# Mutations in a minibinder against RNA polymerase subunit sigma-70

The target was bacterial RNA polymerase subunit sigma-70.

Target sequence: MNDSYLIKRFQNGEKEAFDELVNKHYQETCNLFIRLSGNRMDANDLCQETFIRVYRYIKKFKFESKFSTWLYRIAINVFKSYHRKLKIRKVFSFEEQAELAIVKDEENPREIDPELWNAINTLPNKQKMIITLRIFQELPFKDVSAILNISENSAKVNYHHAIKNLRKKVQD

Starting binder sequence: SNKLTKAESDAIAAEILARFTDEGNKAKAKVLVDRLRATKDFDESLSLIRQIAAIFNAEGGSDPARFQALLFRAMNN

All structures and binding outcomes below were predicted by computation, and none was measured.

## 1. Design A53L

Binder Ala53, in helix 3, rested against target Gln48. With A53L swapped in, the design was predicted to bind more strongly and became the parent. Leucine kept the same partner, so its own contacts did not explain the gain. Small adjustments elsewhere may have contributed: binder Asn57 gained a hydrogen bond to target Asn44, binder Gln68 gained one to the Gln48 backbone, and binder Arg73 reached target Glu16.

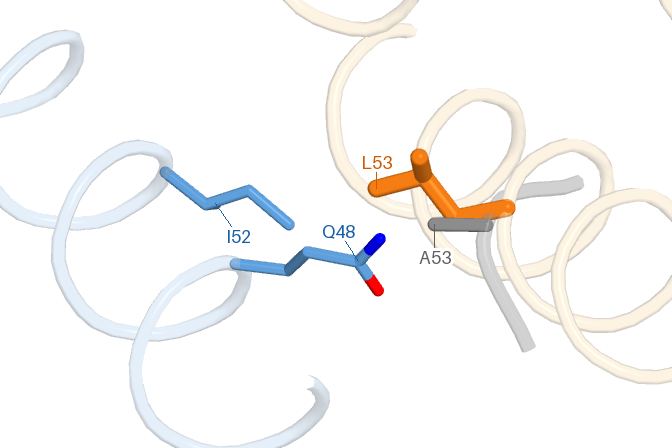
A53L beside target Gln48 and Ile52, with the old side chain gray, the new one orange and target residues blue. The close-ups each come from a single predicted structure, whose polar contacts are dashed; the text counts only contacts that most of the models share.

## 2. Design F72Y

Binder Phe72, in helix 4, lay against target Phe18, Phe51, Ile52 and Tyr55. F72Y loosened the modelled hold on the target and was discarded. Tyrosine still touched Phe18 and Tyr55, but met Phe51 and Ile52 through hydrogen bonds to their backbone. These bonds probably did not repay the lost nonpolar contact and the cost of burying a hydroxyl.

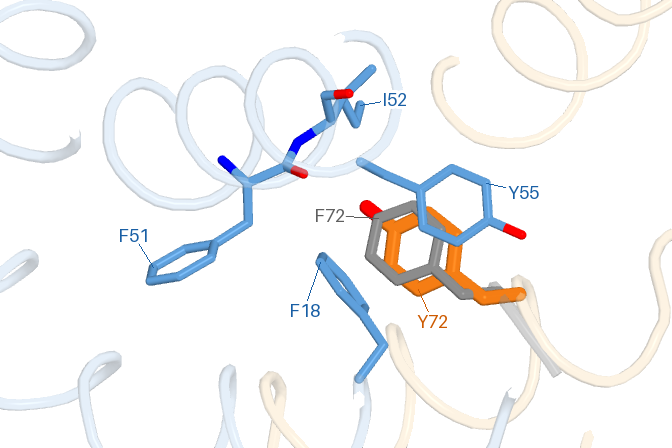
F72Y among target Phe18, Phe51, Ile52 and Tyr55.

## 3. Design R73W

Binder Arg73, in helix 4, touched target Lys15, Glu16 and Asp19, forming a salt bridge with the last. The predicted effect of R73W on binding was negative, and the parent was retained. Tryptophan touched Lys15 and Glu16 but lost Asp19, and binder Asn2 and Asn77 also lost contacts. A neutral ring cannot replace a charge pair, which was the likely cost.

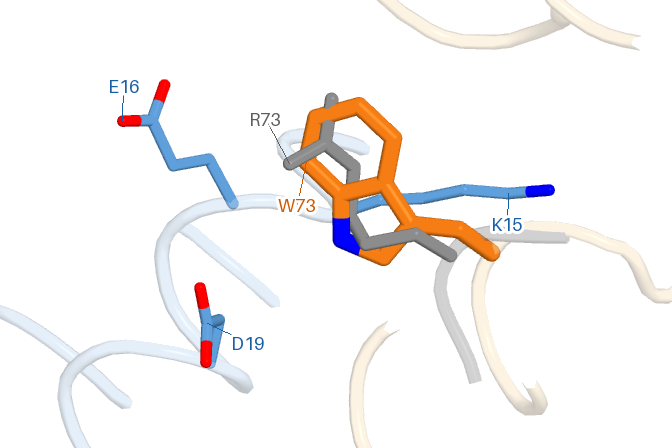
R73W near target Lys15, Glu16 and Asp19.

## 4. Design N2G

Binder Asn2, in the N-terminal loop, touched target Gly13. The N2G variant had a computed affinity similar to the parent's and was not adopted. Glycine only grazed target Gly13 and Lys15, suggesting that this peripheral side chain contributed little.

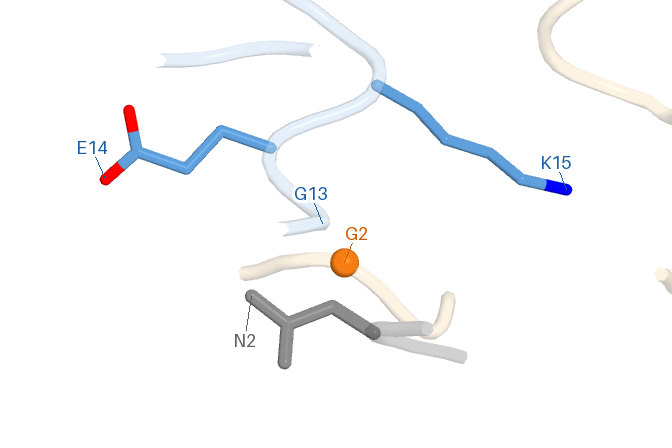
N2G near target Gly13, Glu14 and Lys15.

## 5. Design A69I

Binder Ala69, in helix 4, sat against target Asp19. A69I registered a gain in predicted binding, making A53L/A69I the parent. Isoleucine kept Asp19 and also reached target Val22. This added hydrophobic contact plausibly outweighed the losses elsewhere: the Asn2 contact with target Gly13, the close fit of Arg73 against Asp19 (their salt bridge survived), and a backbone hydrogen bond from binder Met75 to target Lys15.

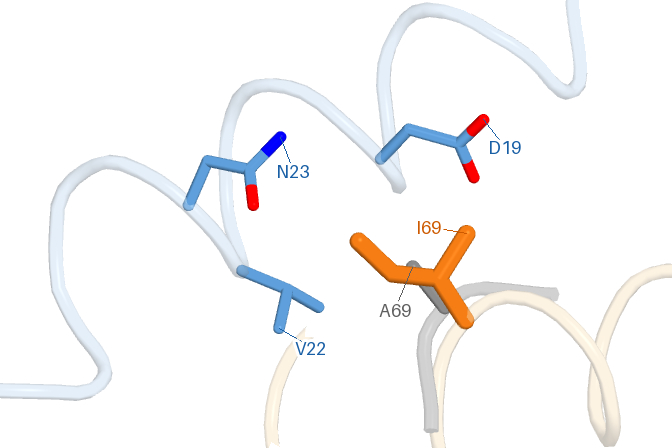
A69I beside target Asp19, Val22 and Asn23.

## 6. Design F72L

In the new parent, binder Phe72 contacted target Phe18, Ile52 and Tyr55. F72L was a large predicted regression from the parent and was dropped. Leucine retained Phe18 and Tyr55 but, like tyrosine, lost the nonpolar contact with Ile52. The site appeared to need both the reach of an aromatic ring and a nonpolar tip.

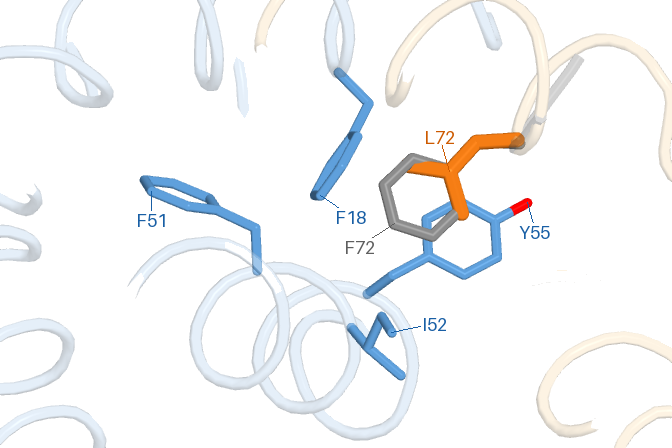
F72L among target Phe18, Phe51, Ile52 and Tyr55.

## 7. Design N2G on A53L/A69I

Binder Asn2 now had no consistent target contact. With N2G introduced, the binder was expected to bind much like the parent, which remained in place. Glycine again only brushed target Gly13 and Lys15, consistent with a dispensable side chain.

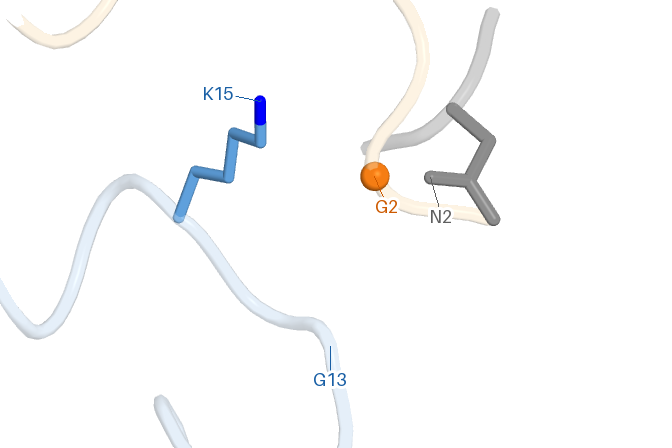
N2G near target Gly13 and Lys15.

## 8. Design F42L

Binder Phe42, in helix 3, leaned on target Tyr55 and Arg56. F42L left the modelled hold neither tighter nor looser and was not carried forward. Leucine kept Tyr55 and gave up Arg56, so a smaller hydrophobic side chain seemed sufficient here.

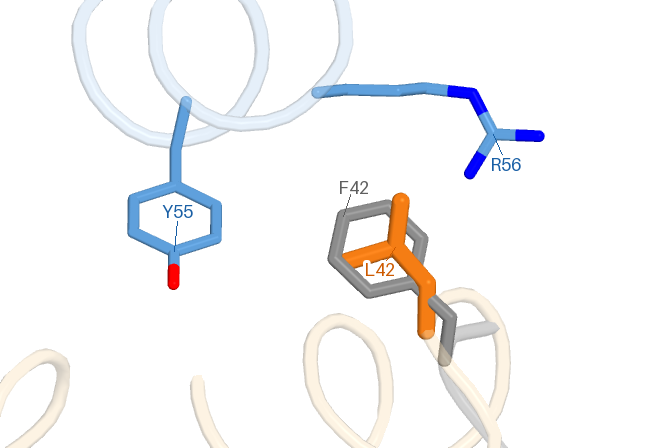
F42L beside target Tyr55 and Arg56.

## 9. Design A65Q

Binder Ala65, in helix 4, touched target Tyr26. The predicted effect of A65Q was neutral, and alanine was kept. Glutamine held Tyr26 and added a hydrogen bond to target Asn23. Elsewhere, binder Asn2 bonded to the target Gly13 backbone, while binder Pro64 lost Tyr26. These changes may have cancelled, and exposed hydrogen bonds often add little because water offers equivalent partners.

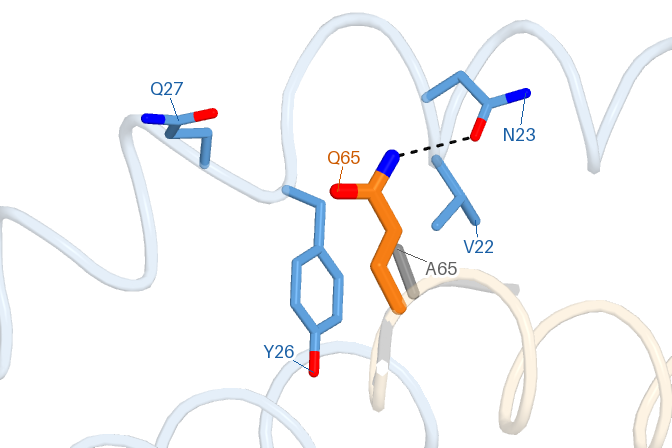
A65Q near target Val22, Asn23, Tyr26 and Gln27.

## 10. Design M75V

Binder Met75, in the loop after helix 4, lay against target Tyr55. The M75V variant had a far lower computed affinity than the parent and was rejected. Its placement on the target was too uncertain to assign contacts. Short, branched valine may have been unable to reach Tyr55 as flexible methionine did.

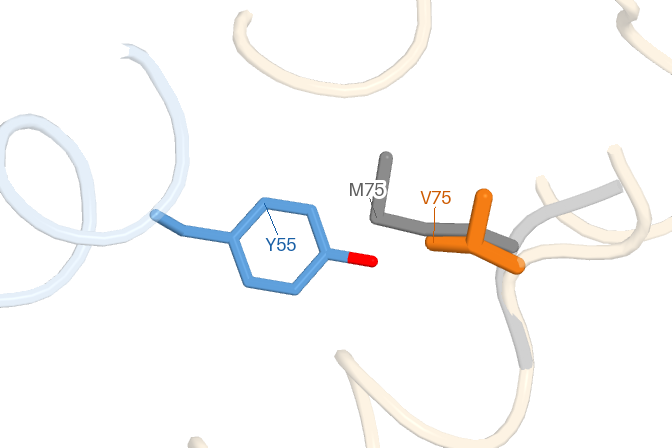
M75V near target Tyr55, with the variant laid onto the parent's pose.

## 11. Design Q68W

Binder Gln68, in helix 4, fitted against target Gln48 and hydrogen-bonded to its backbone. Q68W produced a large loss in predicted binding and was set aside. No reliable arrangement of the complex emerged, leaving the cause uncertain. The bulky indole may have been too large for the space between the helices.

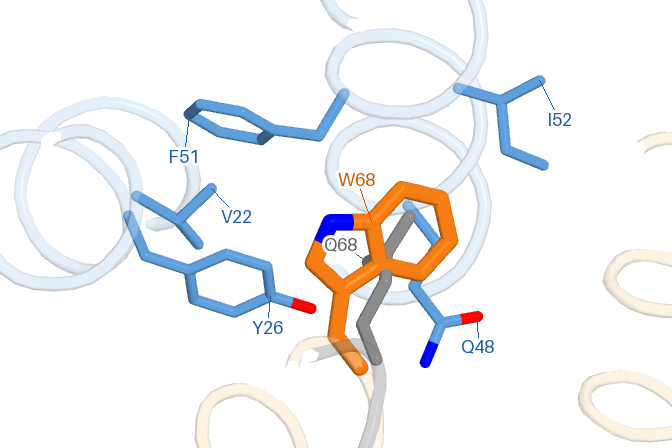
Q68W with target Val22, Tyr26, Gln48, Phe51 and Ile52.

## 12. Design R50M

Binder Arg50, in helix 3, formed a salt bridge with target Glu49 and touched target Ile52. R50M was a predicted step down from the parent, so arginine stayed. Methionine preserved the Ile52 contact but could not pair with Glu49. The missing salt bridge probably explained the decline, which came despite a regained backbone hydrogen bond from binder Asn77 to target Lys15.

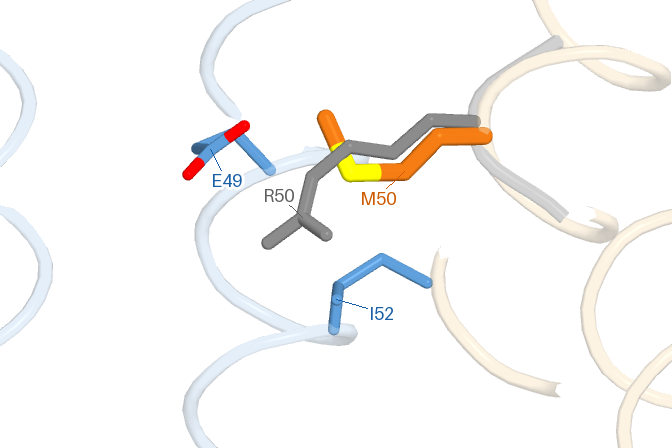
R50M beside target Glu49 and Ile52.

## 13. Design L53G

Binder Leu53, introduced in the first design, rested on target Gln48. With L53G, the binder was predicted to bind about as well as the parent, and leucine was retained. Glycine scarcely reached Gln48, and the neighboring binder residues shifted. Asn57 and Gln68 lost their Gln48 contacts and came against target Asn44 and Tyr26, respectively, while Ile49 gained a backbone hydrogen bond to Gln48. This rearrangement may have compensated, but the contacts did not establish why leucine had improved on alanine earlier yet only matched glycine here.

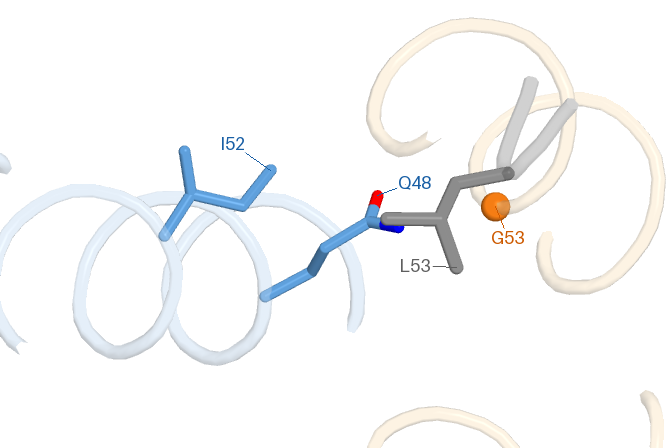
L53G beside target Gln48 and Ile52.

## 14. Design L46I

Binder Leu46, in helix 3, contacted target Ile52 and Arg56. L46I made no clear difference to the modelled hold and was not adopted. Isoleucine kept Ile52 and lost Arg56. As at position 42, nonpolar contact with Arg56 appeared expendable.

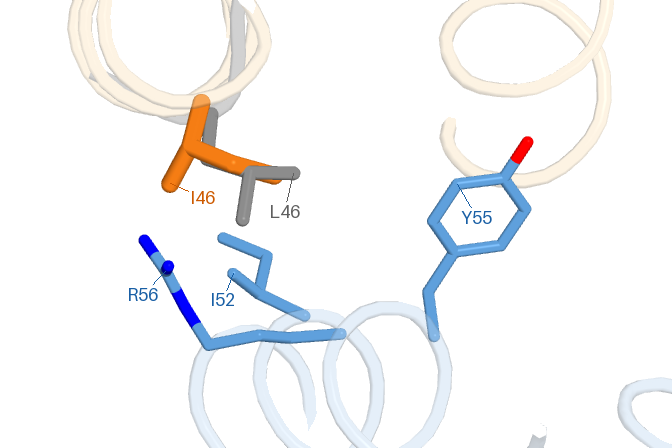
L46I near target Ile52, Tyr55 and Arg56.

## 15. Design R73D

Binder Arg73 still formed its salt bridge with target Asp19. The predicted effect of R73D was strongly negative, and the mutation was discarded. The binder moved to a different pose, in which Asp73 touched target Ile163 and paired with target Arg167. At the original site, aspartate would probably have repelled Asp19, consistent with charge reversal costing more than the neutral tryptophan had.

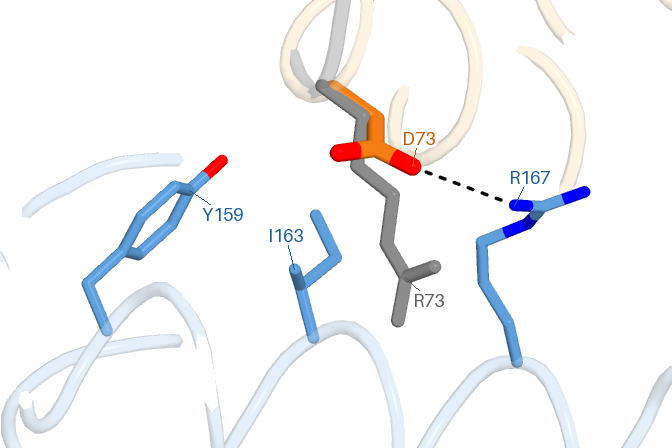
R73D near target Tyr159, Ile163 and Arg167, with the parent binder laid onto the new pose.

## Final design and what the predictions favored

The best design was A53L/A69I. It had a confidently modelled interface and was predicted to bind far better than the starting binder.

Final binder sequence: SNKLTKAESDAIAAEILARFTDEGNKAKAKVLVDRLRATKDFDESLSLIRQILAIFNAEGGSDPARFQILLFRAMNN

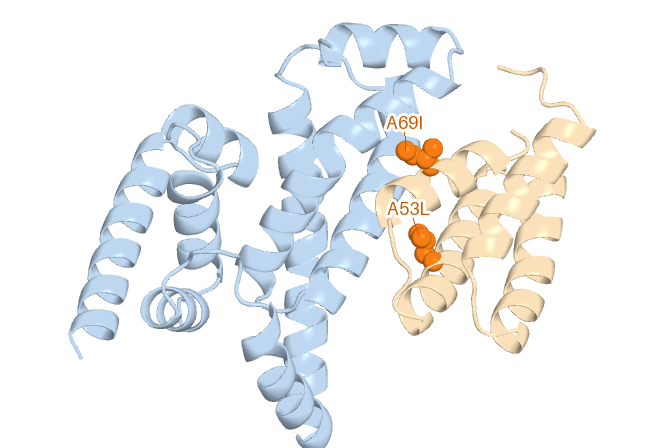
The final complex, with the target pale blue, the binder pale orange and the side chains that differ from the start as orange spheres.

The predictions favored a hydrophobic center supported by matched charges, carried by binder helices 3 and 4 and the following loop. They preferred phenylalanine at binder position 72 against target Phe18, Ile52 and Tyr55, isoleucine at 69 reaching Val22, methionine at 75 on Tyr55, and glutamine at 68 beside Gln48. Arginines at 50 and 73 suited the acidic target residues Glu49 and Asp19. The salt bridge from binder Asp43 to target Arg56 and the hydrogen bonds of binder Asn57 were present, but neither residue was mutated.

Binder positions 42 and 46 accepted other hydrophobic side chains, 65 accepted glutamine, and 2 needed no side chain. Leucine helped at 53 but did not appear essential. The changes to avoid, according to the predictions, were a hydroxyl or a smaller side chain at 72, a short branched residue at 75, a bulky ring at 68, loss of either arginine's charge, and especially an acidic residue facing target Asp19.